A loop tyrosine with an aspartate close by on either side is the most distinctive residue of the site examined here. It belongs to 3-deoxy-D-manno-octulosonate 8-phosphate phosphatase KdsC from Planctomycetota, the target of a nanobody (VHH) design run. All structures and outcomes described here were predicted by a model, and none was measured in an experiment.

Target sequence: MDFSNIKMLVMDVDGVLTEGTVVIHEDGSESKFFSLVDGHGIKMWQRAGFRTALISGRASNATTVRAEQLGIEHVQQGCKKKLPAFEKLLDDMDMNADEVVYMGDDLLDLPLVRRAAFGVAVANAVNELKEHADYVTDKPGGRGAVREVIELVLKSTGHWDELMQRYLV

Starting nanobody: EVQLLESGGGEVQPGGSLRLSCAASGFTLGRFFMSWYRQAPGKQREWVSVINAVGRTEYAESVKGRFTISRDNAKNTLYLQMSSLRAEDTAVYYCAKQKGWSGSGSAYWGQGTLVTVKP

Computed backbone of the complex, before any changes:
């Protein structure tokens, strides 16, 4: 696969960065479980010069905090329809859909998966999304799916070996 | 490096059968849309069939009922089983990765394998 035009990874949150569950506490606050290996993958992606964004149907402070920890540039939450949010993101960042990898798990993600240069369904995605995705991950959301896609692209674009140098000391 | 290597072509009588193979290396074939195309001498390359990551398939009208696309994920290999072959099936056959169901834009191609159906 030729990823030479890719510049950005845009991700769903629930079911992609997480396993698709939330903990709701009695006071109404939420907790989420995020994968640390996905987090390290995202930092490697950014060090290679690529950009990141999130589009989530659910609004959550846990997502805001995690995005801040990871230096994710653009976060759109509470989206009832993801296509307008995606179009606004592309316009705001002066980007084209053919420069984007998109990762999703459910039907709200389908318009984005179809439009992105590389539309990805995670292993736990609904069958209807998988049927249209350019790639279906081996690993599920919240369990390395994001890391898998990042490694695929970084290896294909020649960035992986450079990034590994700091670890081969 | 990504490679697609087609094989299994040859000469066959009308009504005969052949099975084409496409061995993939450098990527996991079963996670992508994978397709067969063909190009007859002097003609444009035309789409033949596709299989997606979940095993759903589609065929060009000209080959429906005669050709079957399949894969073996353990061998990382795509197949095209061809039967009831006709003279108009004579072409070089290529396997490819493709973008979604439409197949436009993002194909990566192998070298091809020649199928000749005798007149």
């Amino acid at each position: 696969m030729d990823f030479s035009n890719i510049k950005m990874l845009v991700m769903d949150v629930d079911g992609v960065l997480t396993e698709g569950t939330v903990v709701i506490h009695e006071d109404g606050s939420e907790s989420k479980f995020f994968s640390l290996v996905d987090g390290h993958g995202i930092k490697m992606w950014q060090r290679a010069g690529f950009r990141t964004a999130l589009i989530s149907g659910r609004a959550s402070n846990a997502t805001t905090v995690r995005a801040e920890q990871l230096g994710i540039e653009h976060v759109q939450q509470g989206c009832k329809k993801k296509l307008p949010a995606f179009e606004k993101l592309l316009d705001d960042m002066d980007m084209n859909a053919d420069e984007v990898v998109y990762m999703g798990d459910d039907l709200l993600d389908l318009p984005l998966v179809r439009r992105a240069a590389f539309g990805v369904a995670v292993a736990n995605a609904v069958n209807e999304l998988k049927e249209h995705a350019d790639y279906v991950t081996d690993k599920p959301g919240g369990r390395g799916a994001v890391r898998e896609v990042i490694e695929l692209v970084l290896k294909s674009t020649g960035h992986w070996d450079e990034l590994m140098q700091r670890y081969l000391v | 490096e990504v490679q697609l290597l087609e094989s299994g072509g040859g000469e066959v009588q009308p009504g005969g059968s052949l099975r084409l193979s496409c061995a993939a290396s450098g990527f996991t074939l079963g996670r992508f849309f994978m397709s067969w195309y063909r190009q007859a001498p002097g003609k444009q390359r035309e789409w033949v069939s596709v299989i997606n990551a979940v095993g759903r398939t589609e065929y060009a009208e000209s080959v429906k009922g005669r050709f079957t696309i399949s894969r073996d994920n353990a061998k990382n290999t795509l197949y095209l089983q061809m039967s009831s072959l006709r003279a108009e099936d004579t072409a070089v056959y290529y396997c490819a990765k493709q973008k979604g169901w439409s197949g436009s834009g993002s194909a990566y191609w192998g070298q091809g394998t020649l199928v000749t159906v005798k007149p």

Each step changed the template, meaning the best design so far, and was compared with it. Numbering runs sequentially along each chain and follows no antibody scheme.

## Step 1: V54S/R56N

V54S/R56N replaced a hydrophobic and a positively charged CDR2 residue with small polar ones. The starting nanobody had no reliable placement on the target, so neither had assignable contacts. The variant ranked worse and was dropped. It was also unplaced, leaving the loss without a structural explanation.

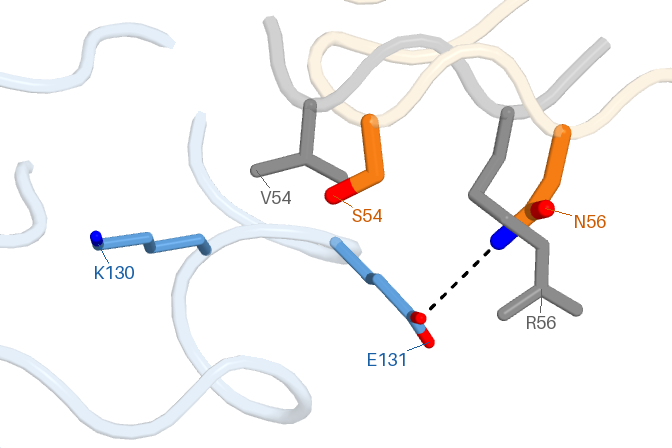
V54S/R56N near target K130 and E131, with old side chains in gray, new ones in orange and target residues in blue. These views use one predicted model apiece and draw its polar contacts as dashes; a bond that most other predictions lack is treated as absent in the text.

## Step 2: G100H

G100H put an imidazole side chain on a CDR3 glycine whose contacts were likewise unknown. This design underperformed in silico, and the starting sequence remained the template. No dependable pose emerged. The loop may need the flexibility or small size of glycine, although there were no contacts to confirm this.

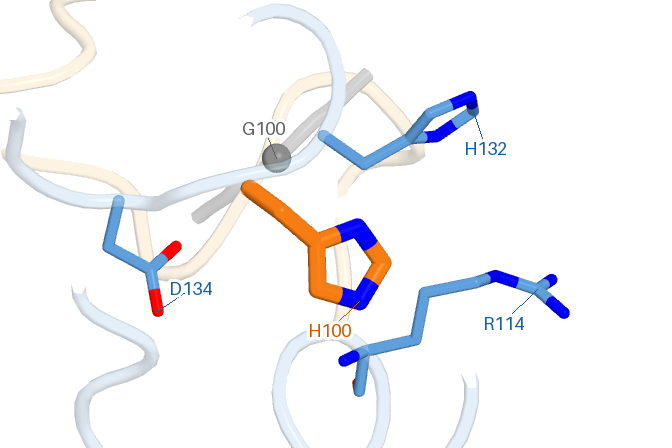
G100H with target R114, H132 and D134.

## Step 3: R31H

In CDR1, R31H exchanged an arginine with no defined partners for a shorter, largely neutral residue. The result was a better predicted binder and became the template.

The nanobody now adopted a defined pose. H31 lay against target Y135 and D138 and hydrogen-bonded to the backbone of target V136, including through its own main chain. A compact ring may have settled readily beside the tyrosine, but the arginine had no pose for comparison.

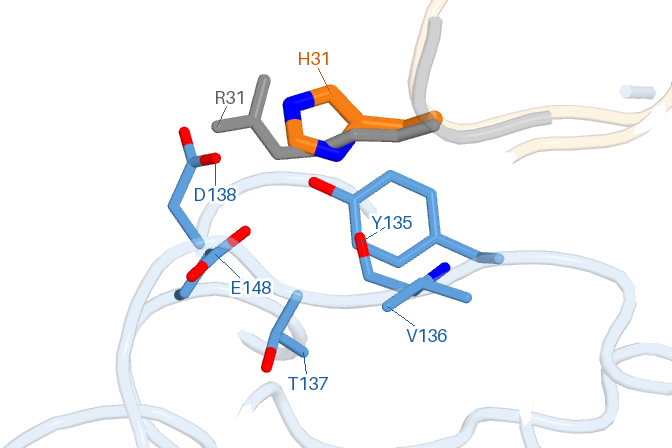
R31H with target Y135, V136, T137, D138 and E148.

## Step 4: F32E

F32E placed a carboxylate in CDR1, where phenylalanine had rested against target F118 and Y135. The variant ranked far worse and was discarded. It could no longer be placed reliably, probably because a charged, strongly hydrated group is a poor substitute for a ring packed among aromatic residues.

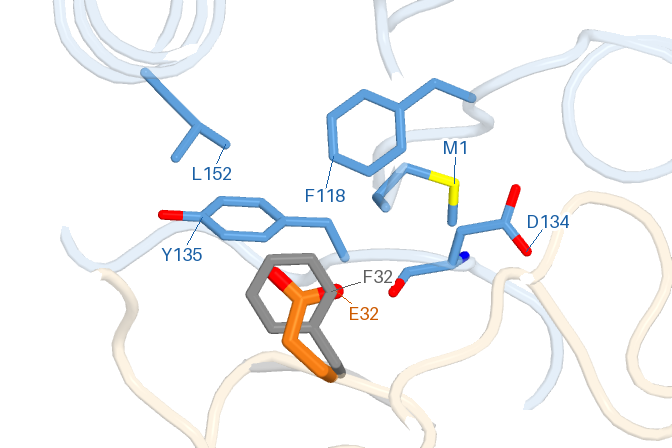
F32E laid onto the earlier design's pose, with target M1, F118, Y135 and L152.

## Step 5: F33V

F33V shortened the next CDR1 residue, which had contacted target A133. This design was expected to be a much weaker binder and was not kept. Its pose became uncertain. Since valine is also hydrophobic, the position appeared to need the reach or flat face of the ring.

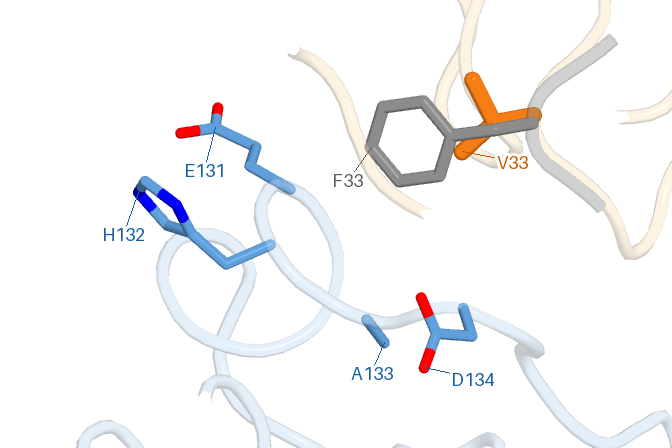
F33V with target E131, H132, A133 and D134.

## Step 6: A53F/V54Q

A53F/V54Q enlarged adjacent CDR2 residues: A53 had sat against target V136, and V54 against target K130 and E131. The pair underperformed by a wide margin in silico, leaving the template unchanged. No trustworthy placement remained. Phenylalanine may have crowded a close contact, or glutamine may have packed poorly on the aliphatic stems of the charged target residues, but the effects were not separated.

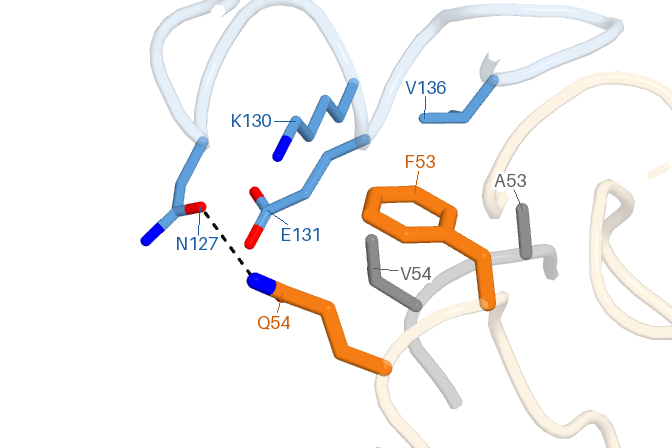
A53F/V54Q with target N127, K130, E131 and V136.

## Step 7: H31R/K97V

H31R/K97V restored the CDR1 arginine and removed a positive charge at the base of CDR3. H31 had contacted target Y135, D138 and the V136 backbone, while K97 had touched target M1. The design ranked far better, and both changes were carried forward.

R31 kept the main-chain hydrogen bond to target V136, extended along target Y135 to D138, and formed a salt bridge with D138. V97 still touched target M1, now joined by binder F32 and Y108, with Y108 also hydrogen-bonding to the M1 backbone.

This design differed from the unplaced starting nanobody only by K97V, so valine was beneficial when position 31 held arginine. Removing the lysine's charge plausibly let nonpolar groups gather around the methionine. How much arginine added over histidine was not isolated.

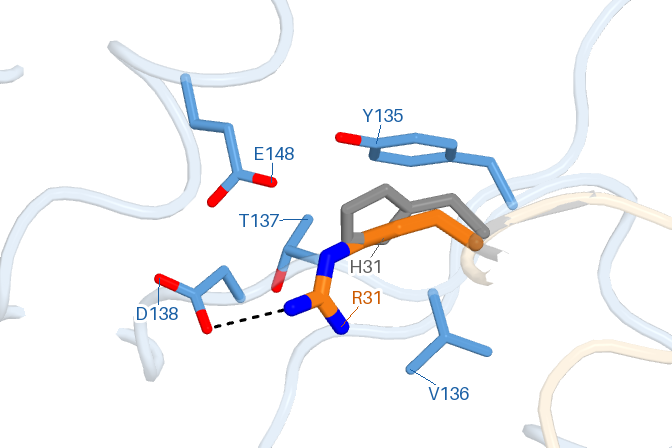
H31R with target Y135, V136, T137, D138 and E148.

## Step 8: F32T/G100D

F32T/G100D altered CDR1 and CDR3 together. F32 had nestled among target M1, F118 and Y135, and the G100 backbone had hydrogen-bonded to target D134. The variant was a far poorer predicted binder and was rejected.

It had no settled pose. Threonine probably could not fill the ring's space, and aspartate may have been repelled by target D134. Either would fit the earlier losses with F32E and G100H.

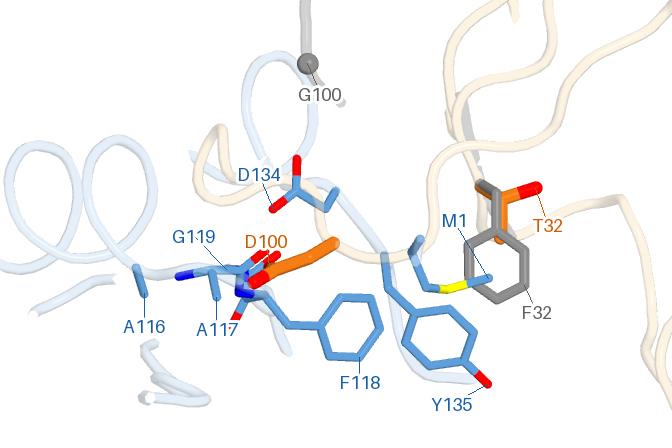
F32T/G100D laid onto the earlier design's pose, with target M1, F118, D134 and Y135.

## Step 9: R31K/Y108I

R31K/Y108I replaced the arginine lying along target Y135 to D138 and the CDR3 tyrosine bonded to target M1. The design ranked far below the template and was set aside.

K31 kept the backbone bond to target V136 and formed salt bridges with target D138 and E148, but no longer packed against V136 or T137. I108 touched target M1 without a hydrogen bond, and binder A107 reached target D2. The added charge pairing evidently did not offset the losses, which may have included the broad packing surface of arginine's guanidinium group. Neither change was tested alone.

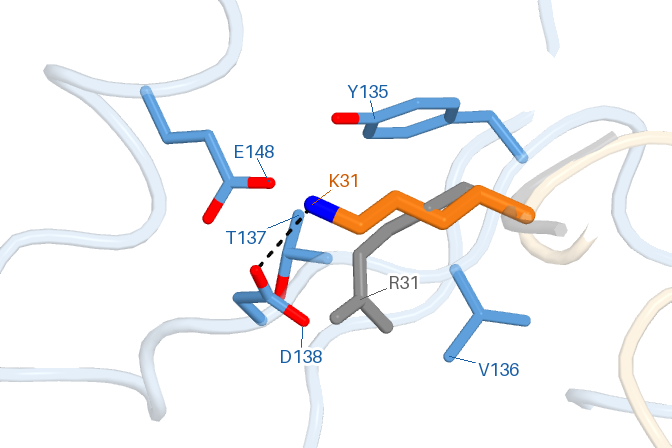
R31K with target Y135, V136, T137, D138 and E148.

## Step 10: F33V/W101F

F33V/W101F reduced the size of F33, which had leaned on target A133, and of CDR3 residue W101, which had hydrogen-bonded to the target E131 backbone. A weaker binder was predicted, so the template stood.

A pose survived, but V33 only grazed target A133 and D134, and F101 scarcely reached target E131. Binder Y108 also lost its hold on target M1. Phenylalanine lacks the indole NH donor, which, together with looser packing at position 33, probably contributed to the decline.

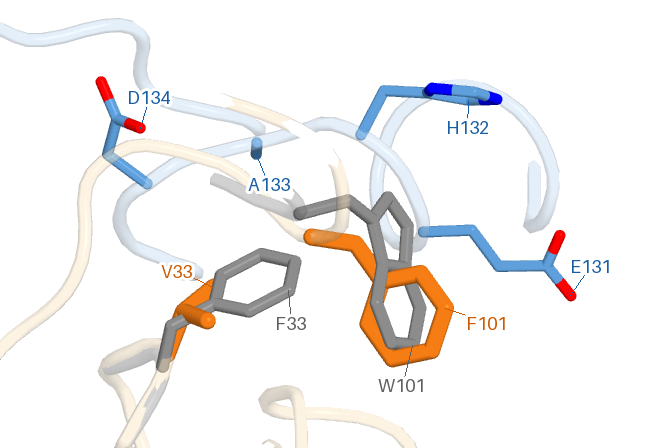
F33V/W101F with target E131, H132, A133 and D134.

## Step 11: F33V/N52Y

F33V/N52Y combined the same shortening beside target A133 with a bulky replacement for CDR2 residue N52, another hydrogen-bond partner of the target E131 backbone. The combination underperformed severely in silico and was dropped. Its placement was unresolved. Tyrosine may not have fitted the asparagine's space, but F33V alone had caused a large loss on an earlier template, so the role of N52Y remained uncertain.

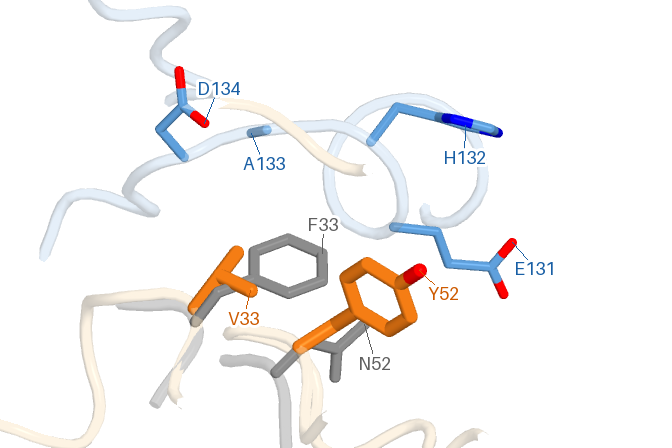
F33V/N52Y with target E131, H132, A133 and D134.

## Step 12: S104G

S104G removed a CDR3 side chain that made no consistent contact with the target. The variant ranked about the same, and serine was retained.

G104 made no lasting contact either. Elsewhere, binder V2 and F27 met target M1 and binder A107 met target D2, while Y108 lost its hydrogen bond to M1. These shifts may have cancelled out or simply mattered little.

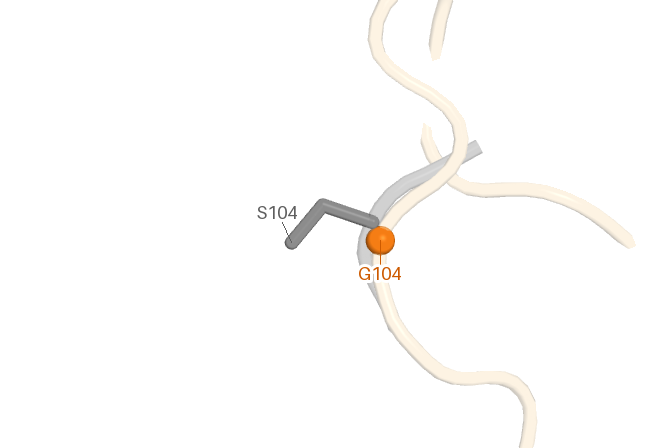
S104G, with no target residue close enough to be drawn.

## Step 13: R31Q/N52H

R31Q/N52H changed the arginine paired with target D138 and the asparagine bonded to the target E131 backbone. The design was expected to be a far weaker binder and was not adopted.

It could not be positioned with confidence. Neutral glutamine cannot form a salt bridge, and histidine may have presented its donor at an unsuitable angle. Either or both could have been responsible.

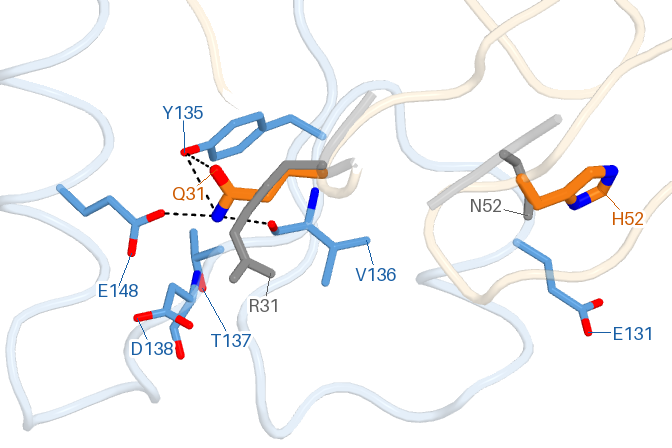
R31Q/N52H with target E131, Y135, V136 and D138.

## Step 14: T28D

T28D introduced a negative charge at a CDR1 position with no persistent target partner. It outperformed the template in silico and replaced it.

D28 also lacked a stable partner, so direct contacts did not explain the gain. An effect on loop conformation or longer-range electrostatics was possible.

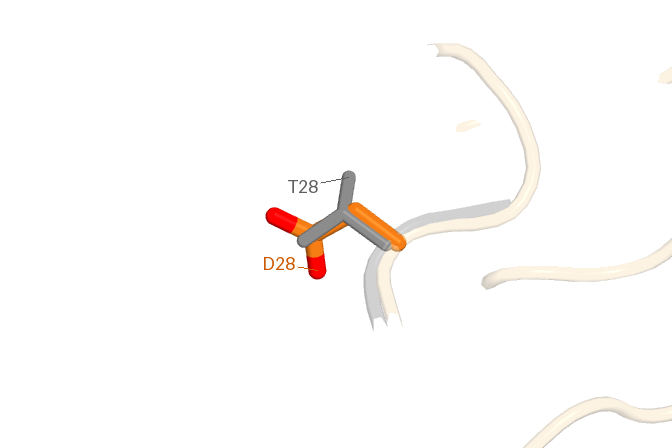
T28D, with no target residue near enough to be shown.

## Step 15: Y108L

Y108L substituted an aliphatic residue for the tyrosine that had packed against target M1 and hydrogen-bonded to its backbone. Predicted binding was essentially unchanged, and the template kept its tyrosine.

L108 only brushed the methionine, suggesting that the tyrosine's contacts were dispensable. This made R31K the likelier source of the loss in step 9, although isoleucine and leucine need not behave alike.

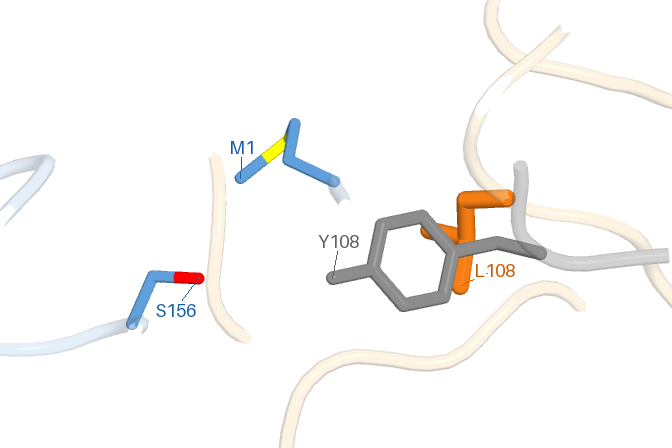
Y108L with target M1 and S156.

## The final design and what the target favors

The best design came from step 14. It differed from the start by T28D/K97V and ranked far better, with an interface predicted at moderate confidence.

Final nanobody: EVQLLESGGGEVQPGGSLRLSCAASGFDLGRFFMSWYRQAPGKQREWVSVINAVGRTEYAESVKGRFTISRDNAKNTLYLQMSSLRAEDTAVYYCAVQKGWSGSGSAYWGQGTLVTVKP

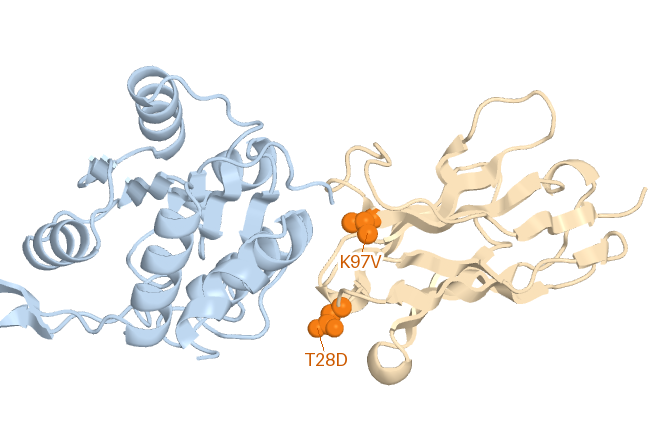
The whole final complex, with the target in pale blue, the binder in pale orange and the side chains that differ from the start as orange spheres.

The predictions favored a CDR1 fitted closely to the target stretch from H132 to D138. Binder R31 supplied a backbone hydrogen bond to target V136, extended packing and a salt bridge to target D138, although histidine had ranked better while position 97 was lysine. Aromatic rings were preferred at binder F32, against target M1, F118 and Y135, and at F33, against target H132 and A133.

Around this core, the favored design kept small nonpolar residues at binder positions 53 and 54, the donors N52 and W101 for the target E131 backbone, and G100 beside target D134. Support for most of these came from paired changes. Binder R56 and K99 formed salt bridges with target E131 and D134, respectively, though neither was tested alone. Valine was favored over lysine at binder position 97, next to target M1, and aspartate helped at 28 for reasons that remained unclear. Positions 104 and 108 tolerated glycine and leucine, respectively.

The predictions disfavored small or charged replacements for the rings at 32 and 33, a side chain at 100, and paired changes that added bulk at 52 to 54 or traded R31 for lysine or glutamine.